The target is thioredoxin from Clostridia, with the sequence: MIAMNSETFNQHVSAGERDVLVEFWAPWCVYCRRIAPALERVAEQYEGALAIGTVNIDEEPLLAAREQIEVIPTLILYRNGKALGSIVAPESKARIEEFIRQTRGA

The starting minibinder has the sequence: NERREEIKRRIRELIRQLAYVYVKILELGDREAREAFEKAYYRYLRFLYENPDDITEEDIRVLAMKIKIMERYVRFLEREKARRRRRQ

Predicted complex (target, then binder):
């Protein structure tokens, strides 16, 4: 998983060739901590096929504002710099996988 | 001057809003949520008190946005607590 700032977000999301899943989170968010192991397993499963990054909104508030983040945790799937879809507070690896499949392929 | 006084007024408002969110966290009675929030709470207070003359309007907008996300997160926690009580 890639800890993103504005520069690396742009490199992977805007300029990158792969789909990118990005989690917006904060250290004070307990639900964000709870889903972290599941997100790490998703990252291992999709290695090479899907880039997975994280954005700490306490450190990147302008990026969070630009991407219109209102609630955390929020996961957004990007393709060619555009948000394809989002999910708020998924509770399991299975929910994240379902979101990815539905959003990438419909 | 007027701009500086408005910034100071906005800082006081942000401090009050942040304290209000903290009271809501305390009312939830969730130790893990409280401990995680307190770290951010004191960091935001230090920022506001340490060099108030250096705080810009953009700094205020950024912090106001962060506090709003915190408030929405607290409301999410309140809804989860209420949902669990209805099941009991």
């Amino acid at each position: 998983m890639i800890a993103m700032n504005s520069e690396t977000f742009n490199q992977h999301v805007s300029a990158g060739e792969r789909d990118v899943l990005v989690e917006f989170w904060a250290p004070w968010c307990v639900y964000c901590r709870r889903i972290a192991p599941a997100l790490e397993r998703v990252a291992e499963q999709y290695e090479g096929a899907l880039a997975i990054g994280t954005v700490n909104i306490d450190e990147e508030p302008l990026l969070a504002a630009r991407e219109q983040i209102e609630v955390i945790p929020t996961l957004i799937l990007y393709r060619n710099g555009k948000a394809l879809g989002s999910i708020v507070a998924p509770e399991s690896k299975a929910r994240i996988e379902e979101f990815i499949r539905q959003t990438r392929g419909a | 001057n007027e701009r500086r006084e408005e910034i100071k007024r906005r800082i006081r408002e942000l401090i009050r809003q942040l304290a209000y969110v903290y009271v809501k966290i305390l009312e939830l009675g969730d130790r893990e949520a409280r401990e995680a929030f307190e770290k951010a709470y004191y960091r935001y207070l230090r920022f506001l008190y340490e060099n108030p003359d250096d705080i810009t309007e953009e700094d205020i907008r950024v912090l106001a946005m962060k506090i709003k996300i915190m408030e929405r997160y607290v409301r999410f926690l309140e809804r989860e607590k209420a949902r669990r009580r209805r099941r009991q």

All structures and binding outcomes here are computed predictions, and none has been measured.

The first trial is A33V+A40L+V62I. In the starting binder, Ala33 grazes target Val30, Ala40 rests on target Trp28, and Val62 lies against target Pro61. If these swaps are built in, the target is predicted to find the binder a far looser partner. Ile62 adds contact with target Leu62, but Leu40 only skims the surface, and binder Arg43 and Tyr44 both lose target Asp58. Crowding at position 40 is a plausible cause, though no swap is isolated. The starting design remains the parent, the best design so far and the basis of the next trial.

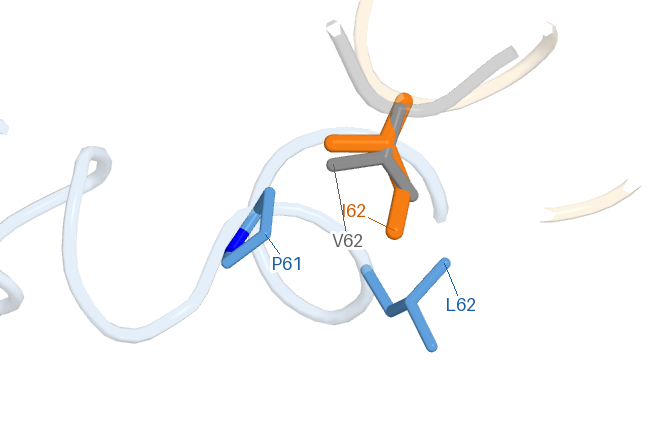
V62I beside target Pro61 and Leu62, with the old side chain gray, the new one orange and target residues blue. The close-ups each come from a single predicted structure, whose polar contacts are dashed; the discussion ignores those that don't recur across predictions.

The second trial is F37M+Y41A+N51S. Phe37, on the binder's second helix, brushes target Trp28, while Tyr41 and the loop residue Asn51 have no lasting contact with the target. The swaps leave the predicted hold tighter than the parent's. Met37 settles against Trp28, binder Tyr44 gains a hydrogen bond to that tryptophan, and binder Ala33 closes on target Val30. Flexible methionine may fit the indole better than a rigid ring does, although its companions could share the credit. All three are carried forward.

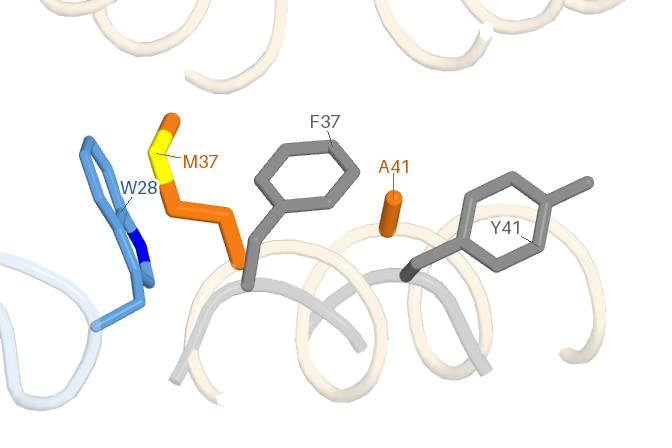
F37M and Y41A, shown with target Trp28.

The third trial is K66L, on the binder's third helix. Lys66 lies against target Asp58 and Pro61 and hydrogen bonds to the Asp58 backbone. The computed outcome is a gain in binding. Leu66 gives up that bond and nestles against target Ile57 and Pro61, nonpolar neighbors that probably suit it better than they suit lysine. Elsewhere, binder Ile25 reaches target Trp28, and binder Asp30 meets target Val30 and Arg33, while the salt bridge from binder Arg43 to target Asp58 is among the contacts lost. K66L joins the parent.

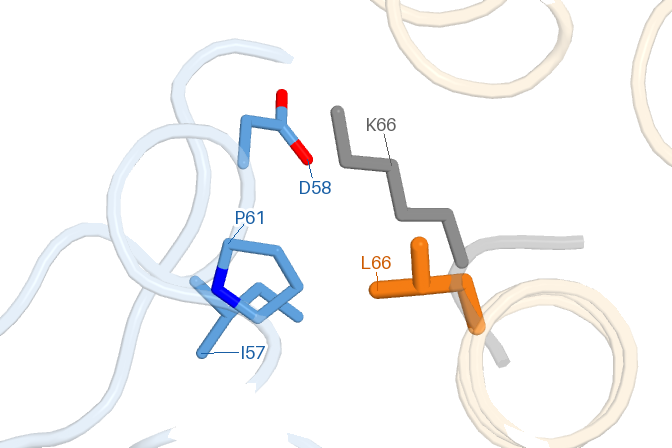
K66L with target Ile57, Asp58 and Pro61.

The fourth trial is I69R. Binder Ile69, also on the third helix, sits among the target's Ile57, Ile69, Glu70, Val71 and Ile72. Modelling suggests that the swap greatly hinders recognition. Arg69 touches target Ile57 and Ala64 and hydrogen bonds to the backbone of target Pro61 and Ile69. These bonds apparently cannot repay the lost packing and the cost of bringing a charge into a largely hydrophobic patch.

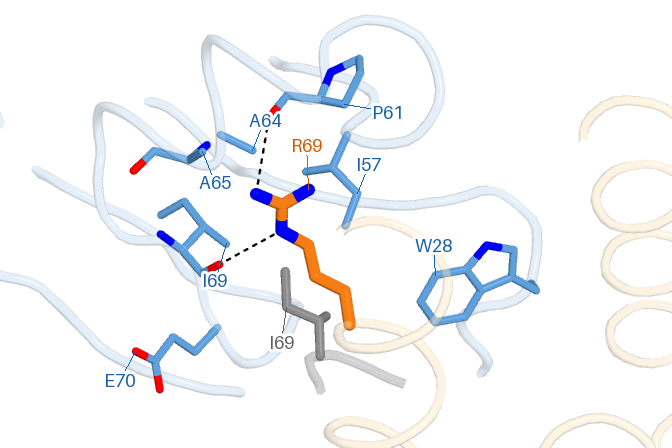
I69R among target Trp28, Ile57, Pro61, Ala64, Ala65, Ile69 and Glu70.

The fifth trial, A33S, adds a hydroxyl to a second-helix alanine that now rests on target Trp28. With this swap, the target is expected to find the binder a looser partner. Ser33 keeps that contact and hydrogen bonds to target Arg33 and the Trp28 backbone, but binder Ile25 leaves Trp28 and binder Tyr44 loses its bond to it. The new hydrogen bonds may come at the expense of the surrounding fit.

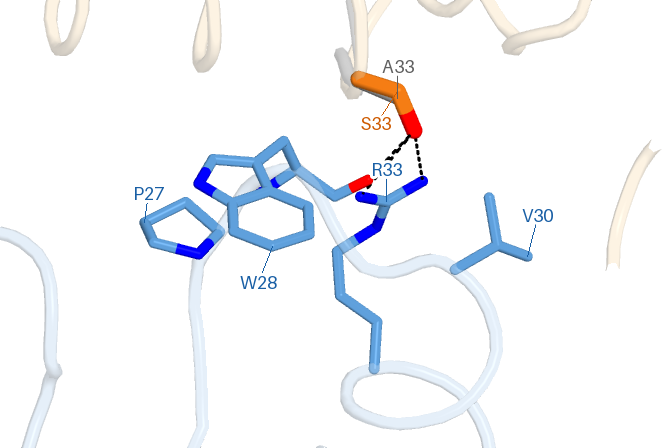
A33S with target Pro27, Trp28, Val30 and Arg33.

The sixth trial is A36Y, one turn along the helix, where the binder's methyl group meets target Pro27 and Trp28. The swap leaves the modelled hold much looser than the parent's. Tyr36 touches Trp28 and hydrogen bonds to target Asp58, but the Pro27 contact goes, and binder Asp30 parts from target Val30 and Arg33. The large ring probably forces a close-fitting helix to sit differently.

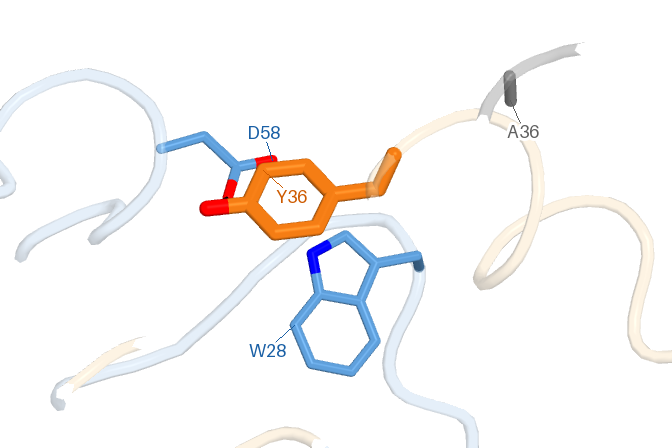
A36Y with target Trp28 and Asp58, the parent superimposed on the new pose.

The seventh trial is Y44F+M65I+R72M. Binder Tyr44 hydrogen bonds to target Trp28 and Asp58, and Met65 covers target Pro61, Ala64 and Ala65. Binder Arg72 lies along target Glu70 and Val71, forming a salt bridge with the glutamate. The predicted outcome is no real change in binding, so the parent stays. Phe44 loses steady contact, Ile65 keeps Pro61 and Ala65, and Met72 still lies along Glu70 and Val71. New packing of binder Val62, Tyr73 and Phe76 against the target may offset the missing polar bonds.

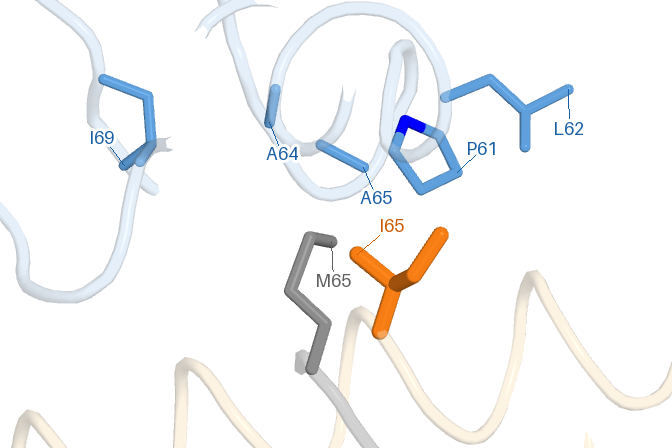
M65I with target Pro61, Leu62, Ala64, Ala65 and Ile69.

The eighth trial is Y73E. Tyr73, on the binder's third helix, leans on target Trp28 and Cys29 and hydrogen bonds to the backbone of target Val30 and Tyr31. The model suggests that this swap severely hinders recognition. Glu73 retains those contacts except the bond to Tyr31, while binder Ile25 and Ala33 come away from Trp28. A carboxylate is costly to strip of water and is probably a poor substitute for a broad, neutral ring here.

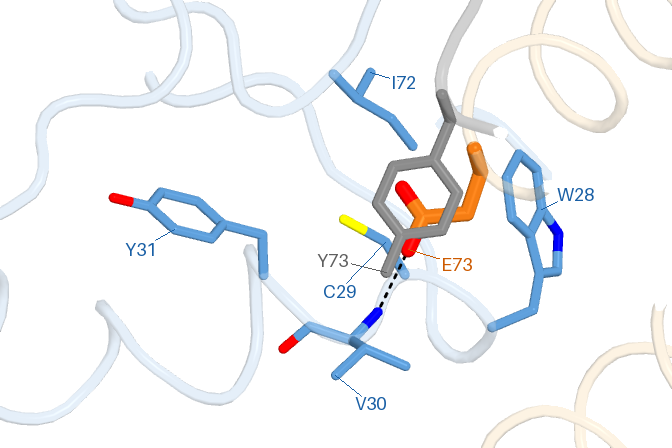
Y73E with target Trp28, Cys29, Val30, Tyr31 and Ile72.

The ninth trial, V62A, trims a third-helix valine that touches target Pro61. If the swap is made, the target is predicted to find the binder a looser partner. Ala62 still meets Pro61 and also reaches target Leu62, so the local contacts do not explain the result. More distant losses, including binder Ile25 on target Trp28, suggest that the binder shifts.

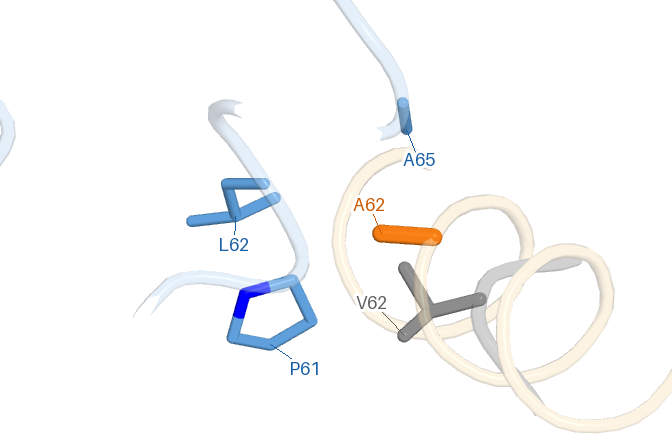
V62A with target Pro61, Leu62 and Ala65.

The tenth trial is A40G. In the parent, Ala40 on the second helix only grazes target Trp28 and Asp58. The swap leaves the computed hold far looser. Gly40 makes no lasting contact, and binder Tyr44, a turn away, loses its bonds to both residues. Glycine favors helices much less than alanine does, so it may unsettle the segment that presents the tyrosine.

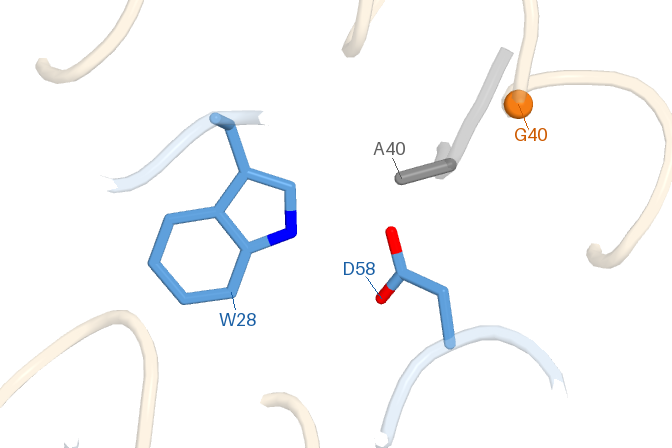
A40G with target Trp28 and Asp58.

The eleventh trial is Y44F alone, removing the hydroxyl from the binder tyrosine that bonds to target Trp28 and Asp58. The predicted outcome is a loss of binding. Phe44 has no steady contact with the target, which implies that the hydroxyl holds the ring in place. The level result of the seventh trial therefore probably reflects compensation by M65I, R72M or both.

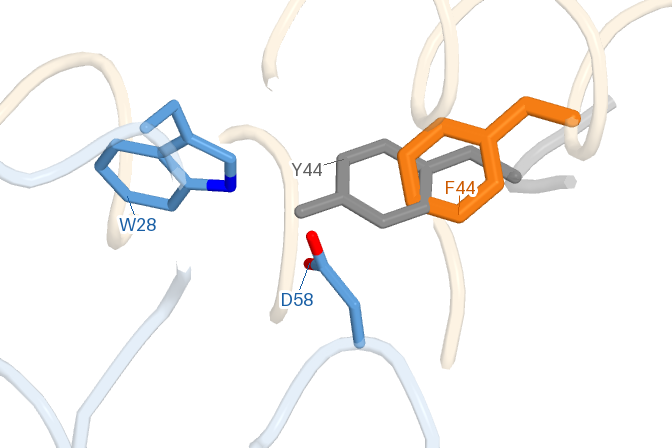
Y44F with target Trp28 and Asp58.

The twelfth trial is A36S+L66F+I69G. Binder Ala36 touches target Pro27 and Trp28, Leu66 touches target Ile57 and Pro61, and binder Ile69 fills the adjoining hydrophobic patch. Modelling suggests that together the swaps greatly hinder recognition. No reliable bound arrangement emerges, so new contacts cannot be assigned. Removing the isoleucine side chain is a likely contributor, but its effect cannot be separated from the others.

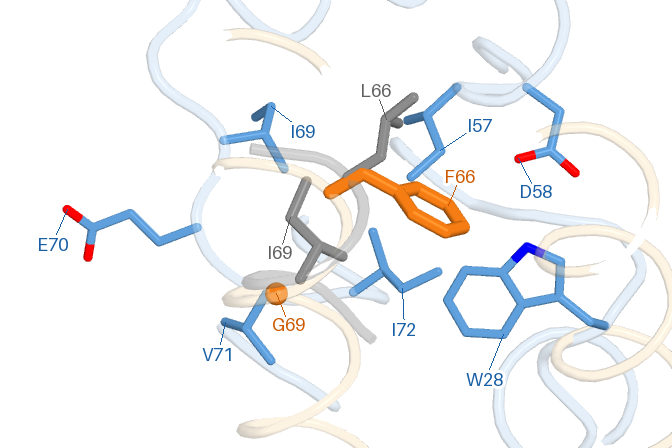
I69G and L66F, overlaid on the parent's pose, with target Trp28, Ile57, Asp58 and Ile69 through Ile72.

The thirteenth trial is E32D+A33L+E58R. Binder Glu32 forms a salt bridge with target Arg33, Ala33 rests on target Trp28, and Glu58 touches target Leu62. With these swaps installed, the target is expected to find the binder a much looser partner. Arg58 keeps the Leu62 contact, but Asp32 disengages and Leu33 only skims Trp28. Shorter reach at position 32 and extra bulk at 33 could both contribute.

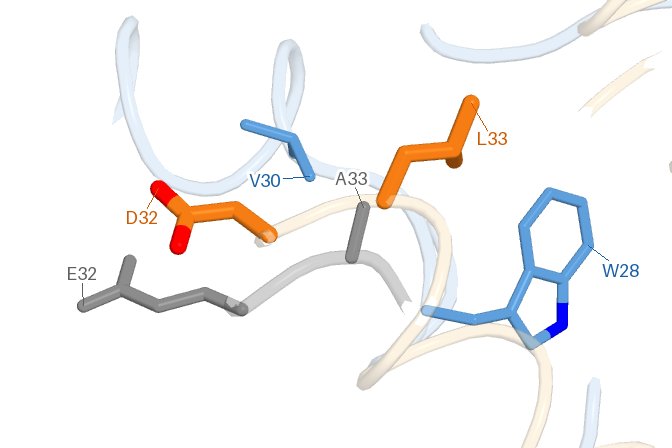
A33L and E32D with target Trp28 and Val30, the parent superimposed on the new pose.

The fourteenth trial is D30E. Asp30, in the loop before the binder's second helix, touches target Val30 and pairs with target Arg33. The swap leaves the predicted hold far looser than the parent's. Glu30 keeps Val30 but loses the salt bridge, and the bridge from binder Arg72 to target Glu70 also disappears. Since the charge is unchanged, the extra methylene probably misplaces the carboxylate.

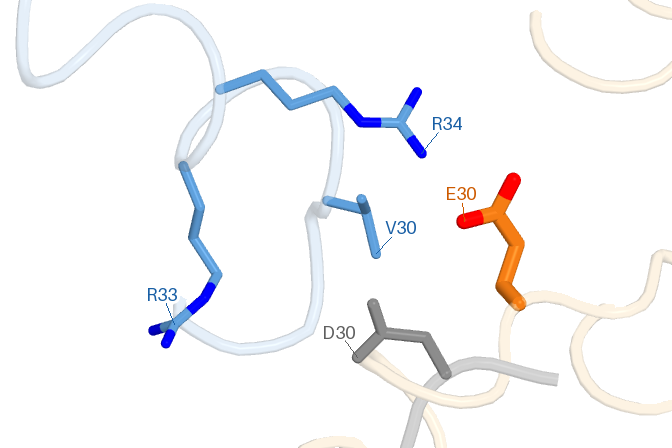
D30E with target Val30, Arg33 and Arg34.

The fifteenth trial, E32Y, replaces the second-helix glutamate that lies against target Arg33 and pairs with its charge. The modelled outcome is a loss of binding. Tyr32 makes only glancing contact with the arginine, and binder Asp30 slips off target Val30. An aromatic ring can stack on arginine, but here it seems unable to replace the ion pair.

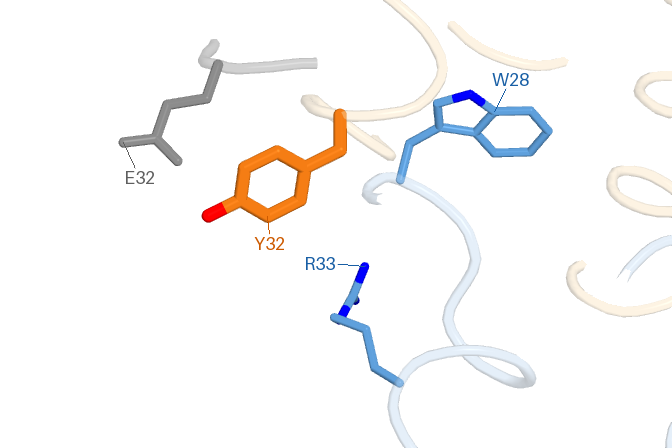
E32Y with target Trp28 and Arg33, the parent superimposed on the new pose.

The sixteenth trial is D30P, again at the loop aspartate that meets target Val30 and Arg33. The model suggests that the swap strongly hinders recognition. Pro30 touches Val30 but cannot form a salt bridge, and binder Glu32 loses its own bridge to Arg33. Proline may also distort the loop. Taken with D30E, this points to a need for both the charge and the geometry of aspartate.

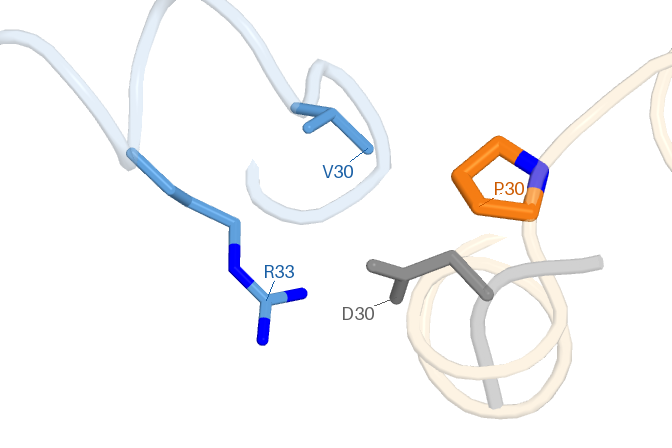
D30P with target Val30 and Arg33.

The seventeenth trial is E32M+I69Q+M70K. Binder Glu32 pairs with target Arg33, binder Ile69 occupies the patch around target Ile57 and Ile72, and binder Met70 lies against target Trp28. If all three swaps are introduced, the target is predicted to find the binder a far looser partner. The complex is too uncertain to reveal contacts. Losing a salt bridge while making hydrophobic positions polar plausibly weakens several parts of the interface at once.

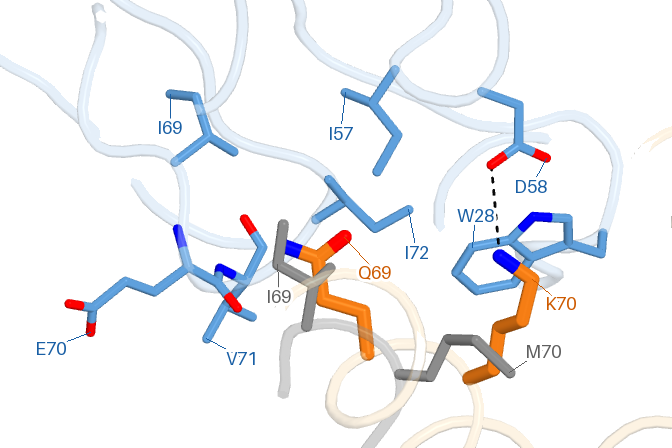
I69Q and M70K with target Trp28, Ile57, Asp58 and Ile69 through Ile72.

The eighteenth trial is A33L alone, enlarging the binder alanine that sits on target Trp28. The swap leaves the computed hold much looser. Leu33 merely brushes target Trp28 and Val30, binder Ile25 leaves Trp28, and binder Asp30 loses target Val30 and Arg33. The space appears too tight for leucine, which could by itself account for the thirteenth trial's result.

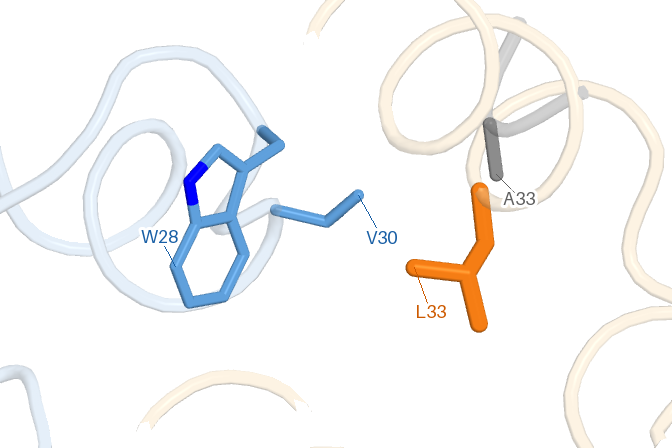
A33L with target Trp28 and Val30, the parent superimposed on the new pose.

The nineteenth trial is R72Q. Arg72, on the binder's third helix, runs along target Glu70 and Val71 and pairs with the Glu70 charge. The predicted outcome is a large loss of binding. Gln72 makes no lasting contact, and binder Tyr44 loses its bond to target Trp28. Because uncharged methionine keeps the packing in the seventh trial, albeit alongside other swaps, lost surface contact may matter at least as much as lost charge.

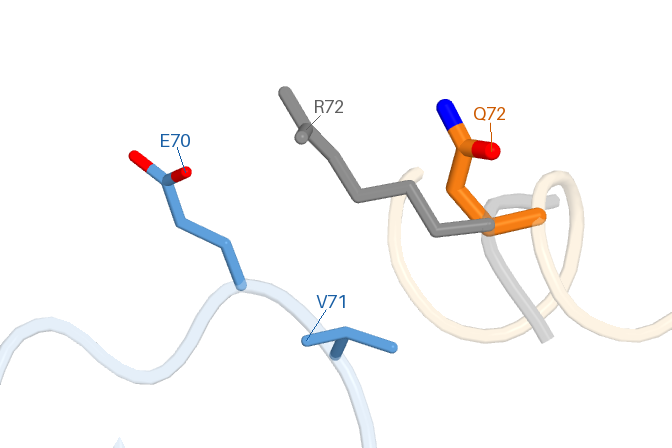
R72Q with target Glu70 and Val71.

The best design overall is the parent established in the third trial, F37M+Y41A+N51S+K66L. It is predicted to bind far better than the starting design, and its interface is modelled with confidence.

Its sequence is: NERREEIKRRIRELIRQLAYVYVKILELGDREAREAMEKAAYRYLRFLYESPDDITEEDIRVLAMLIKIMERYVRFLEREKARRRRRQ

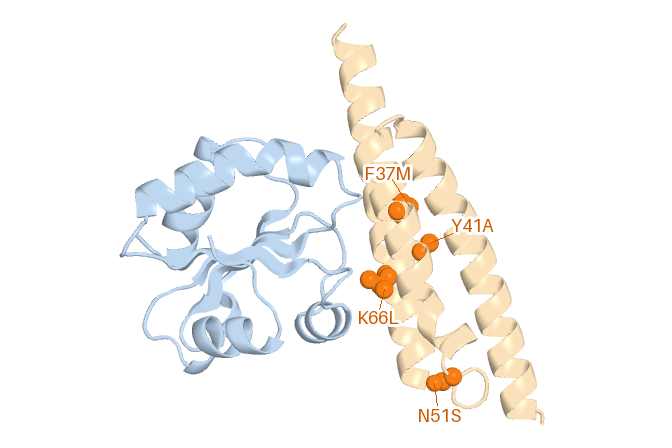
The whole final complex, with the target pale blue, the binder pale orange and side chains that differ from the start as orange spheres.

The predictions favor a binder that surrounds target Trp28 closely. Binder Ile25, Met37 and Met70 supply nonpolar contact, and Tyr73 both leans on the tryptophan and bonds to the backbone of target Val30 and Tyr31. Alanine is preferred at binder positions 33, 36 and 40. On the target's neighboring hydrophobic surface, from Ile57 and Pro61 across to Val71 and Ile72, the models favor leucine at binder position 66 and isoleucine at 69, supported by valine at 62.

The favored polar contacts depend on placement. Binder Asp30 and Glu32 pair with target Arg33, and the hydroxyl of binder Tyr44 links target Trp28 and Asp58. Binder position 72 suits a long side chain that lies along target Glu70 and Val71, meaning arginine or possibly methionine.

The predictions argue against bulk at binder positions 33 and 36, serine at 33, glycine at 40, charged replacements at 69 and 73, glutamine at 72, and even the conservative change to glutamate at 30. They also caution against judging a swap by the hydrogen bonds it adds: the bonds introduced at positions 33, 36 and 69 all accompany weaker predicted binding, whereas trading one for hydrophobic packing at 66 accompanies a predicted gain.